# Editing a minibinder against a bacterial hypoxanthine phosphoribosyltransferase

The target is a bacterial hypoxanthine phosphoribosyltransferase, an enzyme of purine salvage.

Target sequence: MMQMREGMIPSITAAEIEEMVAELAREIERDYEGKELVLICPLKGSVLFLADLCRKIKLPQQIDFVYITSPKGESCRILKDVSVDLQGKHVLIIEEIIDAGRTLSFLKARLMASYPASLKVVALLDKPALRTVPVTPDYVGRTIEDRFVIGYGMDSEEIGRNYPDIYNFAQ

Its site combines an exposed strand, a neighbouring helix and nearby loops. The binder is an 81-residue miniprotein.

Starting sequence: MSKEAEEIALEIIEKVQSGEIEIKSLTISIEGDDVEINIDGHEFELEDFSTDDLVFLLEIILELWEGNKNFNELIKFLLEQ

Here is the predicted structure of the unmutated complex.
């Protein structure tokens, strides 16, 4: 059950999220008209975004998942790798939020090694102020300030959905 | 959640519990209204899926993939949706 914490400030409503996802879907559909897509979803924070996005993109799609661990003080490691053959495919990495960019940078390098026809990044939210490596999403729903956010799957640790909206905390 | 999504989730839990499925890969294919979930060669079709249906199925599959063997708790969670 979702619990409101002191200092939580409404940031992005469910209606705004739906509009952001619909616009991202339209942009992708225009850019990839006539093509098939492979969507790569890092687990677990991007699952809700993936589910909403894939329903709005009317192109043929395959969806695959990766699980990357980024332990404090260690290099990123892949615990669950892709099973789809990416060679010659039009690949989109689906990220709910990009902050430091370490996992995204690692994942991009891994997927480029499979020689896709294209590799681009879709981010619902971008926090460029936190960036520690040189990565930039190709599609961005909204650029947000350097604040901790929860909701829309970003605070979900178990089965089920907690918040339909996105919240941040006052600094 | 739809009855179709619930039935698929139960089938997946049962097959993992029996050992018929050992989850090593997961892919989803979407073409028009046809949605196919493939778990290590076992195919499950879902039509007219909602976001909630897909998220729920994925969460069940991912819990099982991470080694959660509390099948009764997963079934209880499923039935409480």
């Amino acid at each position: 059950m979702m619990q409101m914490r002191e200092g939580m400030i409404p940031s992005i409503t469910a209606a705004e999220i739906e509009e952001m996802v619909a616009e991202l879907a339209r942009e992708i559909e225009r850019d990839y008209e006539g093509k098939e897509l492979v969507l790569i979803c890092p687990l677990k924070g991007s699952v809700l975004f993936l589910a909403d996005l894939c329903r709005k993109i009317k192109l043929p799609q395959q969806i695959d998942f990766v699980y990357i661990t980024s332990p404090k003080g260690e290099s990123c490691r892949i615990l669950k790798d892709v099973s789809v053959d990416l060679q010659g495919k039009h690949v989109l990495i689906i990220e709910e939020i990009i902050d430091a960019g370490r996992t995204l940078s690692f994942l991009k390098a891994r997927l480029m090694a499979s020689y896709p026809a294209s590799l681009k990044v879709v981010a619902l939210l971008d926090k460029p102020a936190l960036r520690t490596v040189p990565v930039t999403p190709d599609y961005v729903g909204r650029t947000i300030e350097d604040r901790f956010v929860i909701g829309y799957g970003m605070d979900s640790e178990e089965i089920g959905r907690n918040y339909p909206d996105i919240y941040n905390f006052a600094q | 959640m739809s009855k179709e999504a619930e039935e698929i989730a139960l089938e997946i839990i049962e097959k993992v519990q029996s050992g018929e499925i050992e989850i090593k890969s997961l892919t989803i294919s979407i073409e028009g209204d046809d949605v196919e979930i493939n778990i290590d060669g076992h195919e499950f079709e879902l039509e007219d899926f909602s976001t909630d249906d897909l998220v729920f199925l994925l969460e069940i599959i991912l819990e099982l993939w991470e080694g959660n063997k509390n099948f009764n708790e997963l079934i209880k969670f499923l039935l409480e949706q």

Initially, the binder's first strand pairs with target Q61 and I63, while its second helix lies against target V47, L48 and A51. All structures and outcomes here are computed, so experiments might show something different. Edited positions always belong to the binder.

## L to R at position 26, I to S at position 28, D to W at position 52, F to L at position 77

Would these edits mature affinity?

Result: No, predicted affinity erodes sharply, and no reliable pose emerges. Binder L26 and I28 originally rest on target F65, so charged and polar replacements may leave that ring poorly covered. Positions 52 and 77 have no stable target contact to lose.

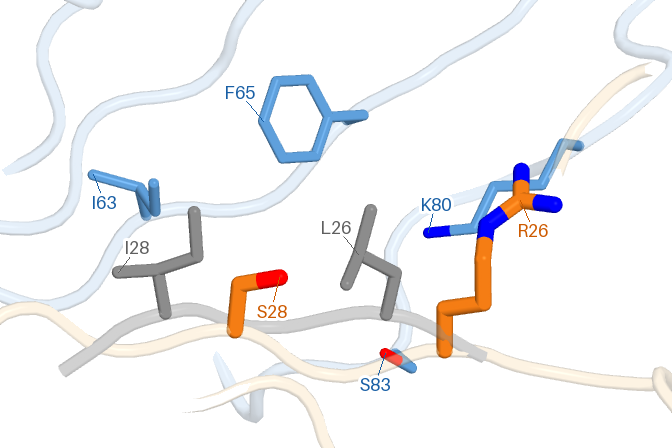
L to R at position 26 and I to S at position 28 near target I63 and F65, with old side chains gray, new ones orange and target residues blue. These views use one predicted model apiece and draw its polar contacts as dashes; the text follows the consensus of the predictions, so the two can differ.

## I to A at position 13, F to Y at position 49, E to S at position 66

How does this candidate alter recognition of the target?

Result: Predicted recognition worsens greatly, leaving the binder's placement uncertain. Serine cannot reproduce the salt bridge from binder E66 to target K44. Tyrosine adds a hydroxyl where binder F49 meets target R55, and shrinking binder I13, away from the interface, could disturb the fold.

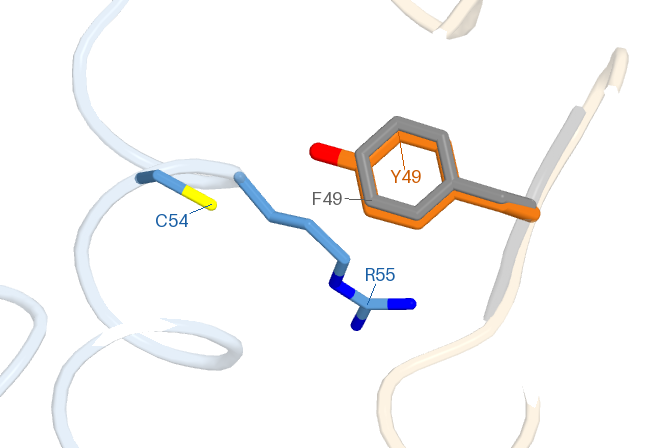
F to Y at position 49, beside target C54 and R55.

## I to H at position 30, L to K at position 58, W to D at position 65, F to W at position 77

Do these edits sacrifice binding strength?

Result: Yes, much of the predicted strength is lost, along with any dependable pose. Binder I30 ordinarily lies against target C54, L58 against target V47 and F65, and W65 against target K80. Polar or charged substitutes probably suit these packing roles poorly.

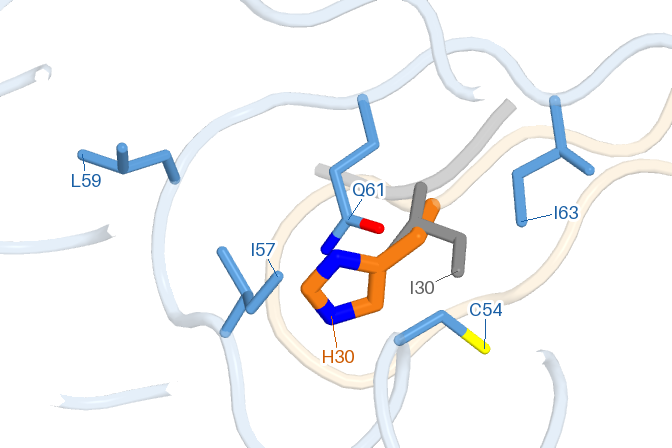
I to H at position 30, overlaid on the earlier pose near target C54, Q61 and I63.

## I to V at position 28, T to S at position 51, L to M at position 58

Is this candidate worth synthesizing for tighter binding?

Result: No, it is predicted to bind worse. Binder V28 and M58 keep their predecessors' partners. Binder S51 retains the hydrogen bond to target D52 but trades the one to target R55 for one to the backbone of target A51. Binder E66 gains a hydrogen bond to target Y67. These contacts do not clearly explain the decline.

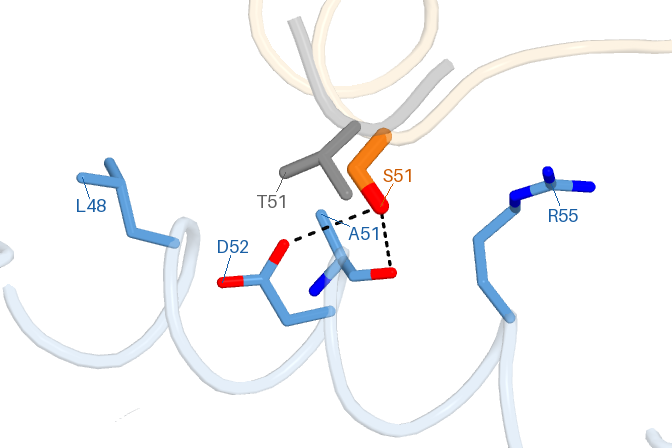
T to S at position 51, with target A51, D52 and R55.

## I to M at position 30, E to A at position 59, E to M at position 66

Does this candidate bind less well than the best design so far?

Result: Yes, far less well in the prediction, which finds no trustworthy arrangement. Methionine at 66 cannot form a salt bridge with target K44. At 30, it lacks the branching that suits isoleucine to a strand, possibly loosening the pairing with target Q61.

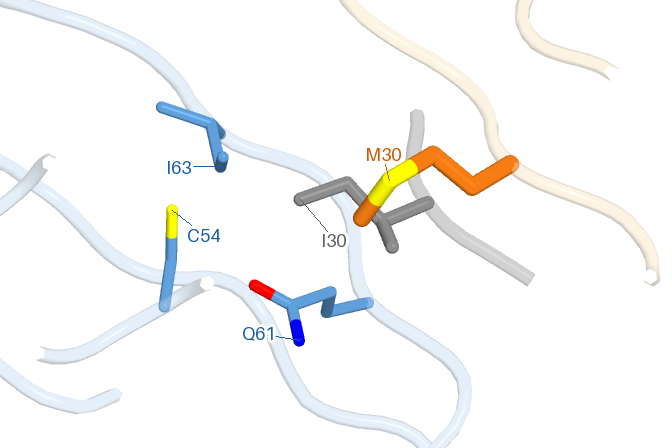
I to M at position 30, with target C54, Q61 and I63.

## L to M at position 54, E to H at position 63, E to I at position 66, F to M at position 77

Could these edits boost the binder's hold on the target?

Result: No, modelled binding falls steeply and the pose is unresolved. Removing binder E63 and E66 strips negative charge from the helix that reaches target K44. The fit of binder L54 against target A51 may also suffer.

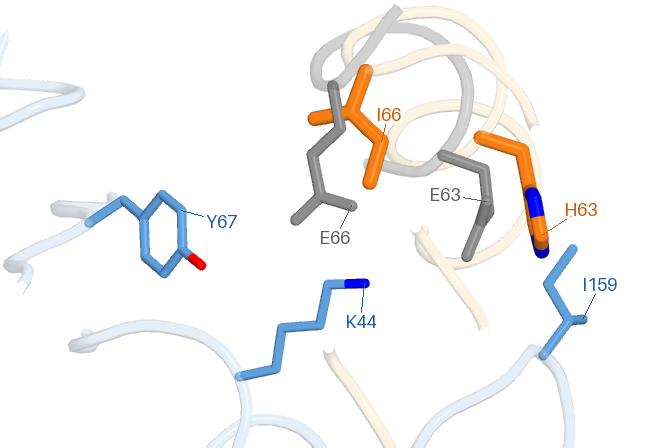
E to H at position 63 and E to I at position 66, overlaid on the earlier pose near target K44 and Y67.

## S to L at position 29, I to S at position 30, T to K at position 51, W to Q at position 65

Would this combination count as affinity maturation?

Result: No, computed affinity drops heavily, with no convincing complex. Binder T51 hydrogen-bonds to target D52 and R55; a long, positive lysine may crowd that spot and repel the arginine. The edits at 30 and 65 also remove hydrophobic bulk.

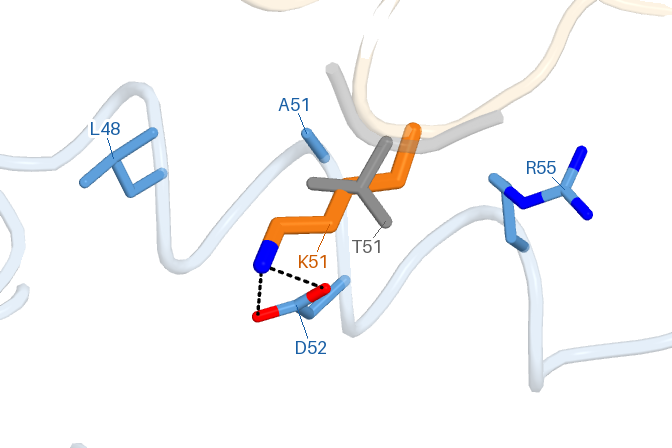
T to K at position 51, with target A51, D52 and R55.

## S to T at position 29, W to K at position 65, E to S at position 66, L to P at position 74

What do these edits do to recognition?

Result: Predicted recognition becomes much worse, and docking is uncertain. Lysine replaces the ring resting on target K80 with a like charge, while serine gives up the bridge to target K44. Proline may also break the binder's third helix.

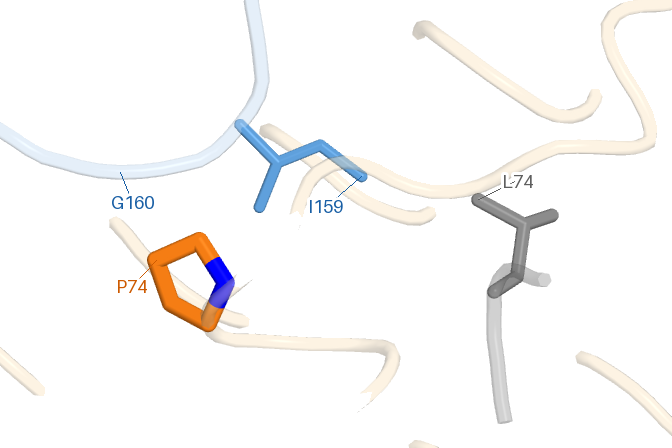
L to P at position 74, overlaid on the earlier pose near target I159 and G160.

## L to R at position 26, S to T at position 29, T to W at position 51, E to H at position 59

Does this candidate give up binding strength?

Result: Yes, a great deal by prediction, and it has no settled pose. Tryptophan is probably too bulky for the place binder T51 occupies against target A51 and D52. Arginine again replaces a hydrophobic partner of target F65.

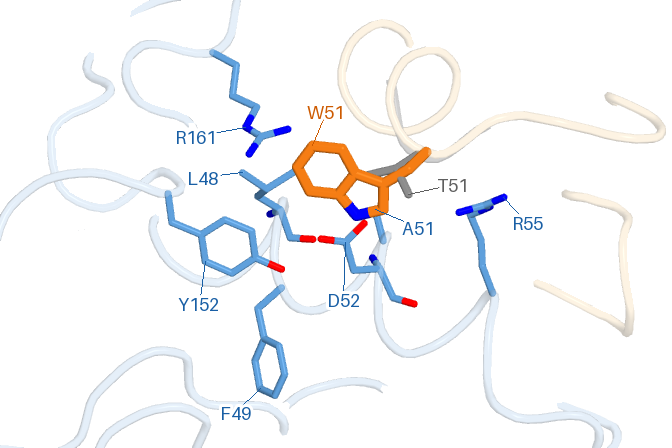
T to W at position 51, overlaid on the earlier pose near target A51, D52 and R55.

## S to L at position 29, I to K at position 60, L to K at position 62

Would making this candidate be worthwhile for tighter binding?

Result: No, it is expected to bind far worse, and its placement is unreliable. Binder L62 normally touches target L43, so lysine brings charge to a hydrophobic contact next to positive target K44. Binder I60 has no lasting target contact but may support the fold.

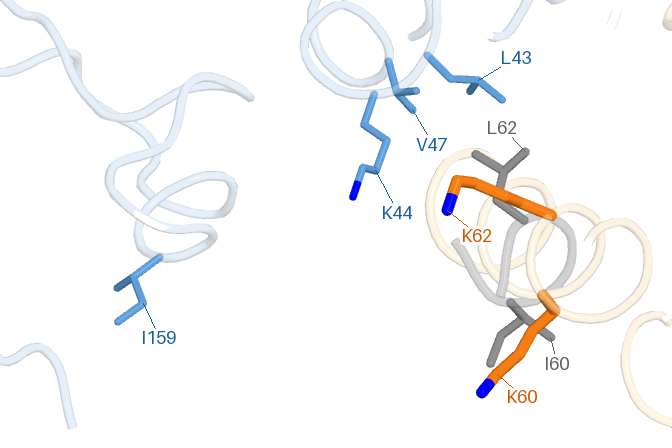
L to K at position 62 and I to K at position 60, near target L43, K44 and V47.

## L to G at position 26, I to N at position 30, E to L at position 31, E to W at position 66

Is binding weaker here than in the best design so far?

Result: Yes, predicted binding is far weaker, without a credible pose. Glycine offers target F65 no side chain, and asparagine is a polar substitute beside target C54. Both may destabilize the binder's strand. The acidic partner of target K44 also disappears.

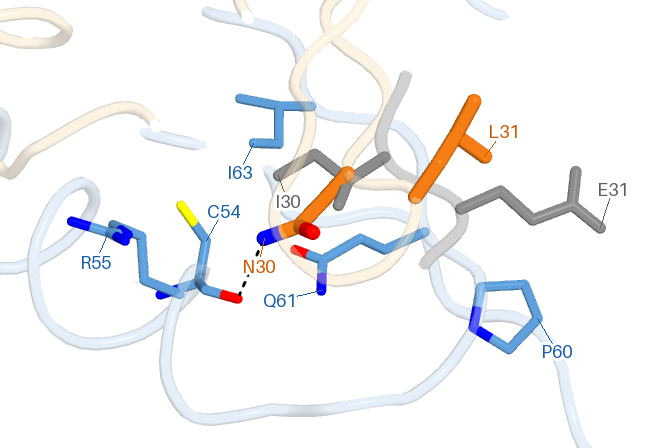
I to N at position 30 and E to L at position 31, near target C54, P60 and Q61.

## S to F at position 25, I to R at position 28, E to A at position 66, L to F at position 74

Could this set strengthen the interaction?

Result: No, computed binding is greatly reduced and no clear binding mode remains. Arginine at 28 would put a large, charged group against target I63 and F65, probably at a cost. Alanine at 66 cannot bridge to target K44.

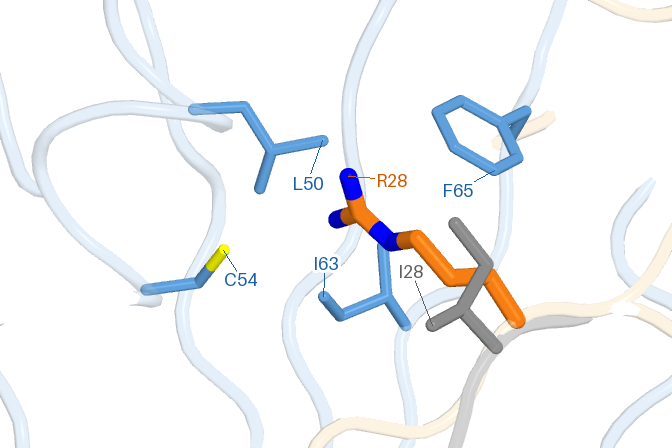
I to R at position 28, overlaid on the earlier pose near target I63 and F65.

## L to R at position 26, L to H at position 58, E to D at position 59, E to K at position 63

Do these edits amount to an affinity-maturing change?

Result: No, predicted affinity erodes severely, and the complex is poorly defined. Binder L26 and L58 cover target F65 from the strand and helix respectively. Making both polar plausibly undermines this shared patch.

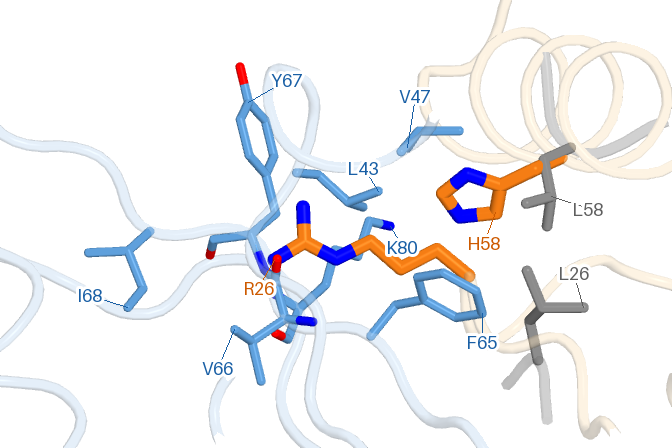
L to H at position 58 and L to R at position 26, overlaid on the earlier pose near target V47 and F65.

## L to A at position 58, E to K at position 59, E to R at position 66

How does recognition respond to these edits?

Result: Modelled recognition worsens greatly, with no dependable pose. Alanine is probably too short to reach target V47 and F65 as leucine does. Both other edits reverse a charge, including that of the partner of target K44. The starting sequence remains the best design so far.

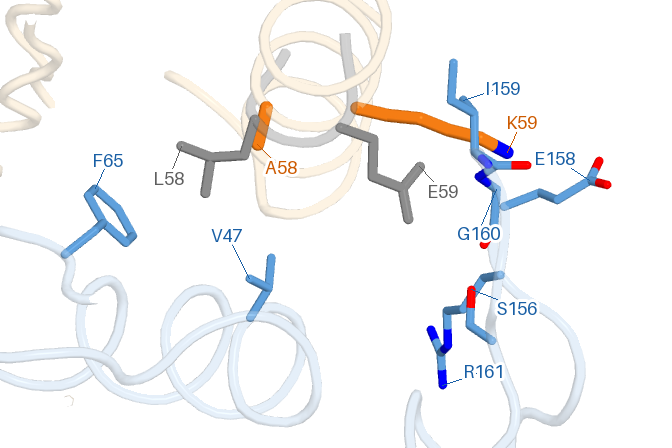
E to K at position 59 and L to A at position 58, near target V47, F65 and R161.

## T to S at position 51, V to T at position 55, L to I at position 62

Is binding strength sacrificed in this candidate?

Result: No, predicted strength improves, and all three edits carry forward. Binder S51 keeps the hydrogen bond to target D52 and still touches target R55, though without hydrogen-bonding to it. Binder T55, similar in shape to valine, stays against target L48. Binder I62 contacts target K44 as well as L43.

The pose shifts, and binder E66 now also nestles against target K44. A closer fit there may explain the gain, but no edit is tested alone.

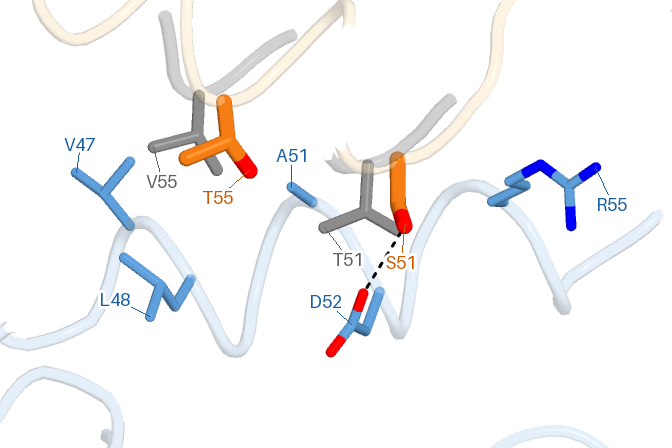
T to S at position 51 and V to T at position 55, with target L48, A51, D52 and R55.

## I to V at position 28, I to V at position 30, D to N at position 48, E to F at position 59

Is this candidate worth synthesizing if the goal is tighter binding?

Result: Yes, likely so: it is predicted to bind better than the best design so far, and its edits are kept. Binder E59 only grazes target L48, whereas F59 lies against target V47, L48 and R161. Its ring plausibly extends the hydrophobic interface, although its contribution is not isolated.

Both valines preserve the backbone pairing, though binder V30 loses packing with target C54 and I63. Binder N48, like D48, makes no persistent contact. Elsewhere, binder F49 reaches target C54, D33 meets target R55, and S51 hydrogen-bonds to the backbone of target A51.

Because V28 and S51 both appear here, the earlier decline with those residues may reflect M58 or that particular combination.

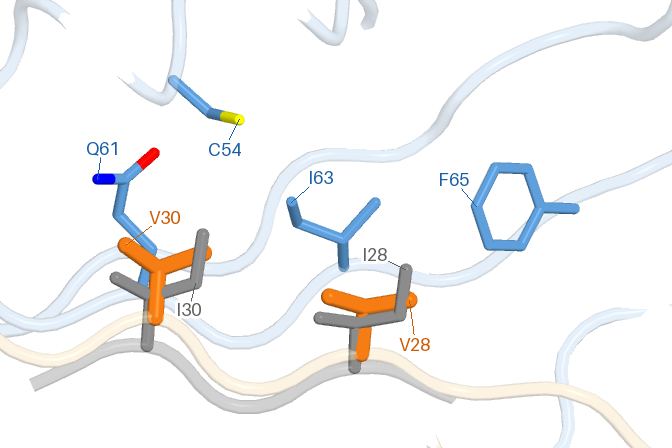
I to V at positions 30 and 28, with target C54, Q61, I63 and F65.

## What this target wants from a binder

The last candidate is the best overall, with a confidently modelled interface and far better predicted binding than the start.

Final sequence: MSKEAEEIALEIIEKVQSGEIEIKSLTVSVEGDDVEINIDGHEFELENFSSDDLTFLLFIIIELWEGNKNFNELIKFLLEQ

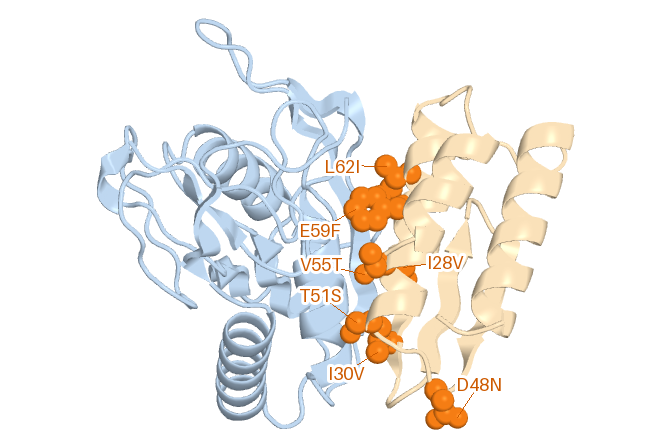
The final complex, with the target pale blue, the binder pale orange and side chains that differ from the start as orange spheres.

The predictions favor a binder strand paired with target Q61 and I63, carrying branched hydrophobic residues such as valine at 28 and 30. They favor leucines at binder 26 and 58 covering target F65, phenylalanine at 59 against target V47 and L48, and isoleucine at 62 beside target L43. Compact threonine fits at binder 55, and a small hydroxyl side chain at 51 suits target D52.

Around this centre, the favored design pairs binder E63 and E66 with target K44, and binder D33 with target R55. Aromatic binder F49 rests on target C54 and R55, and W65 on target K80.

The predictions discourage charged or polar residues at binder 26, 28, 30, 58 and 62, bulk at 51, and losing the ring at 65 or the acid at 66. Since every candidate combines edits, these single-position preferences remain inferences.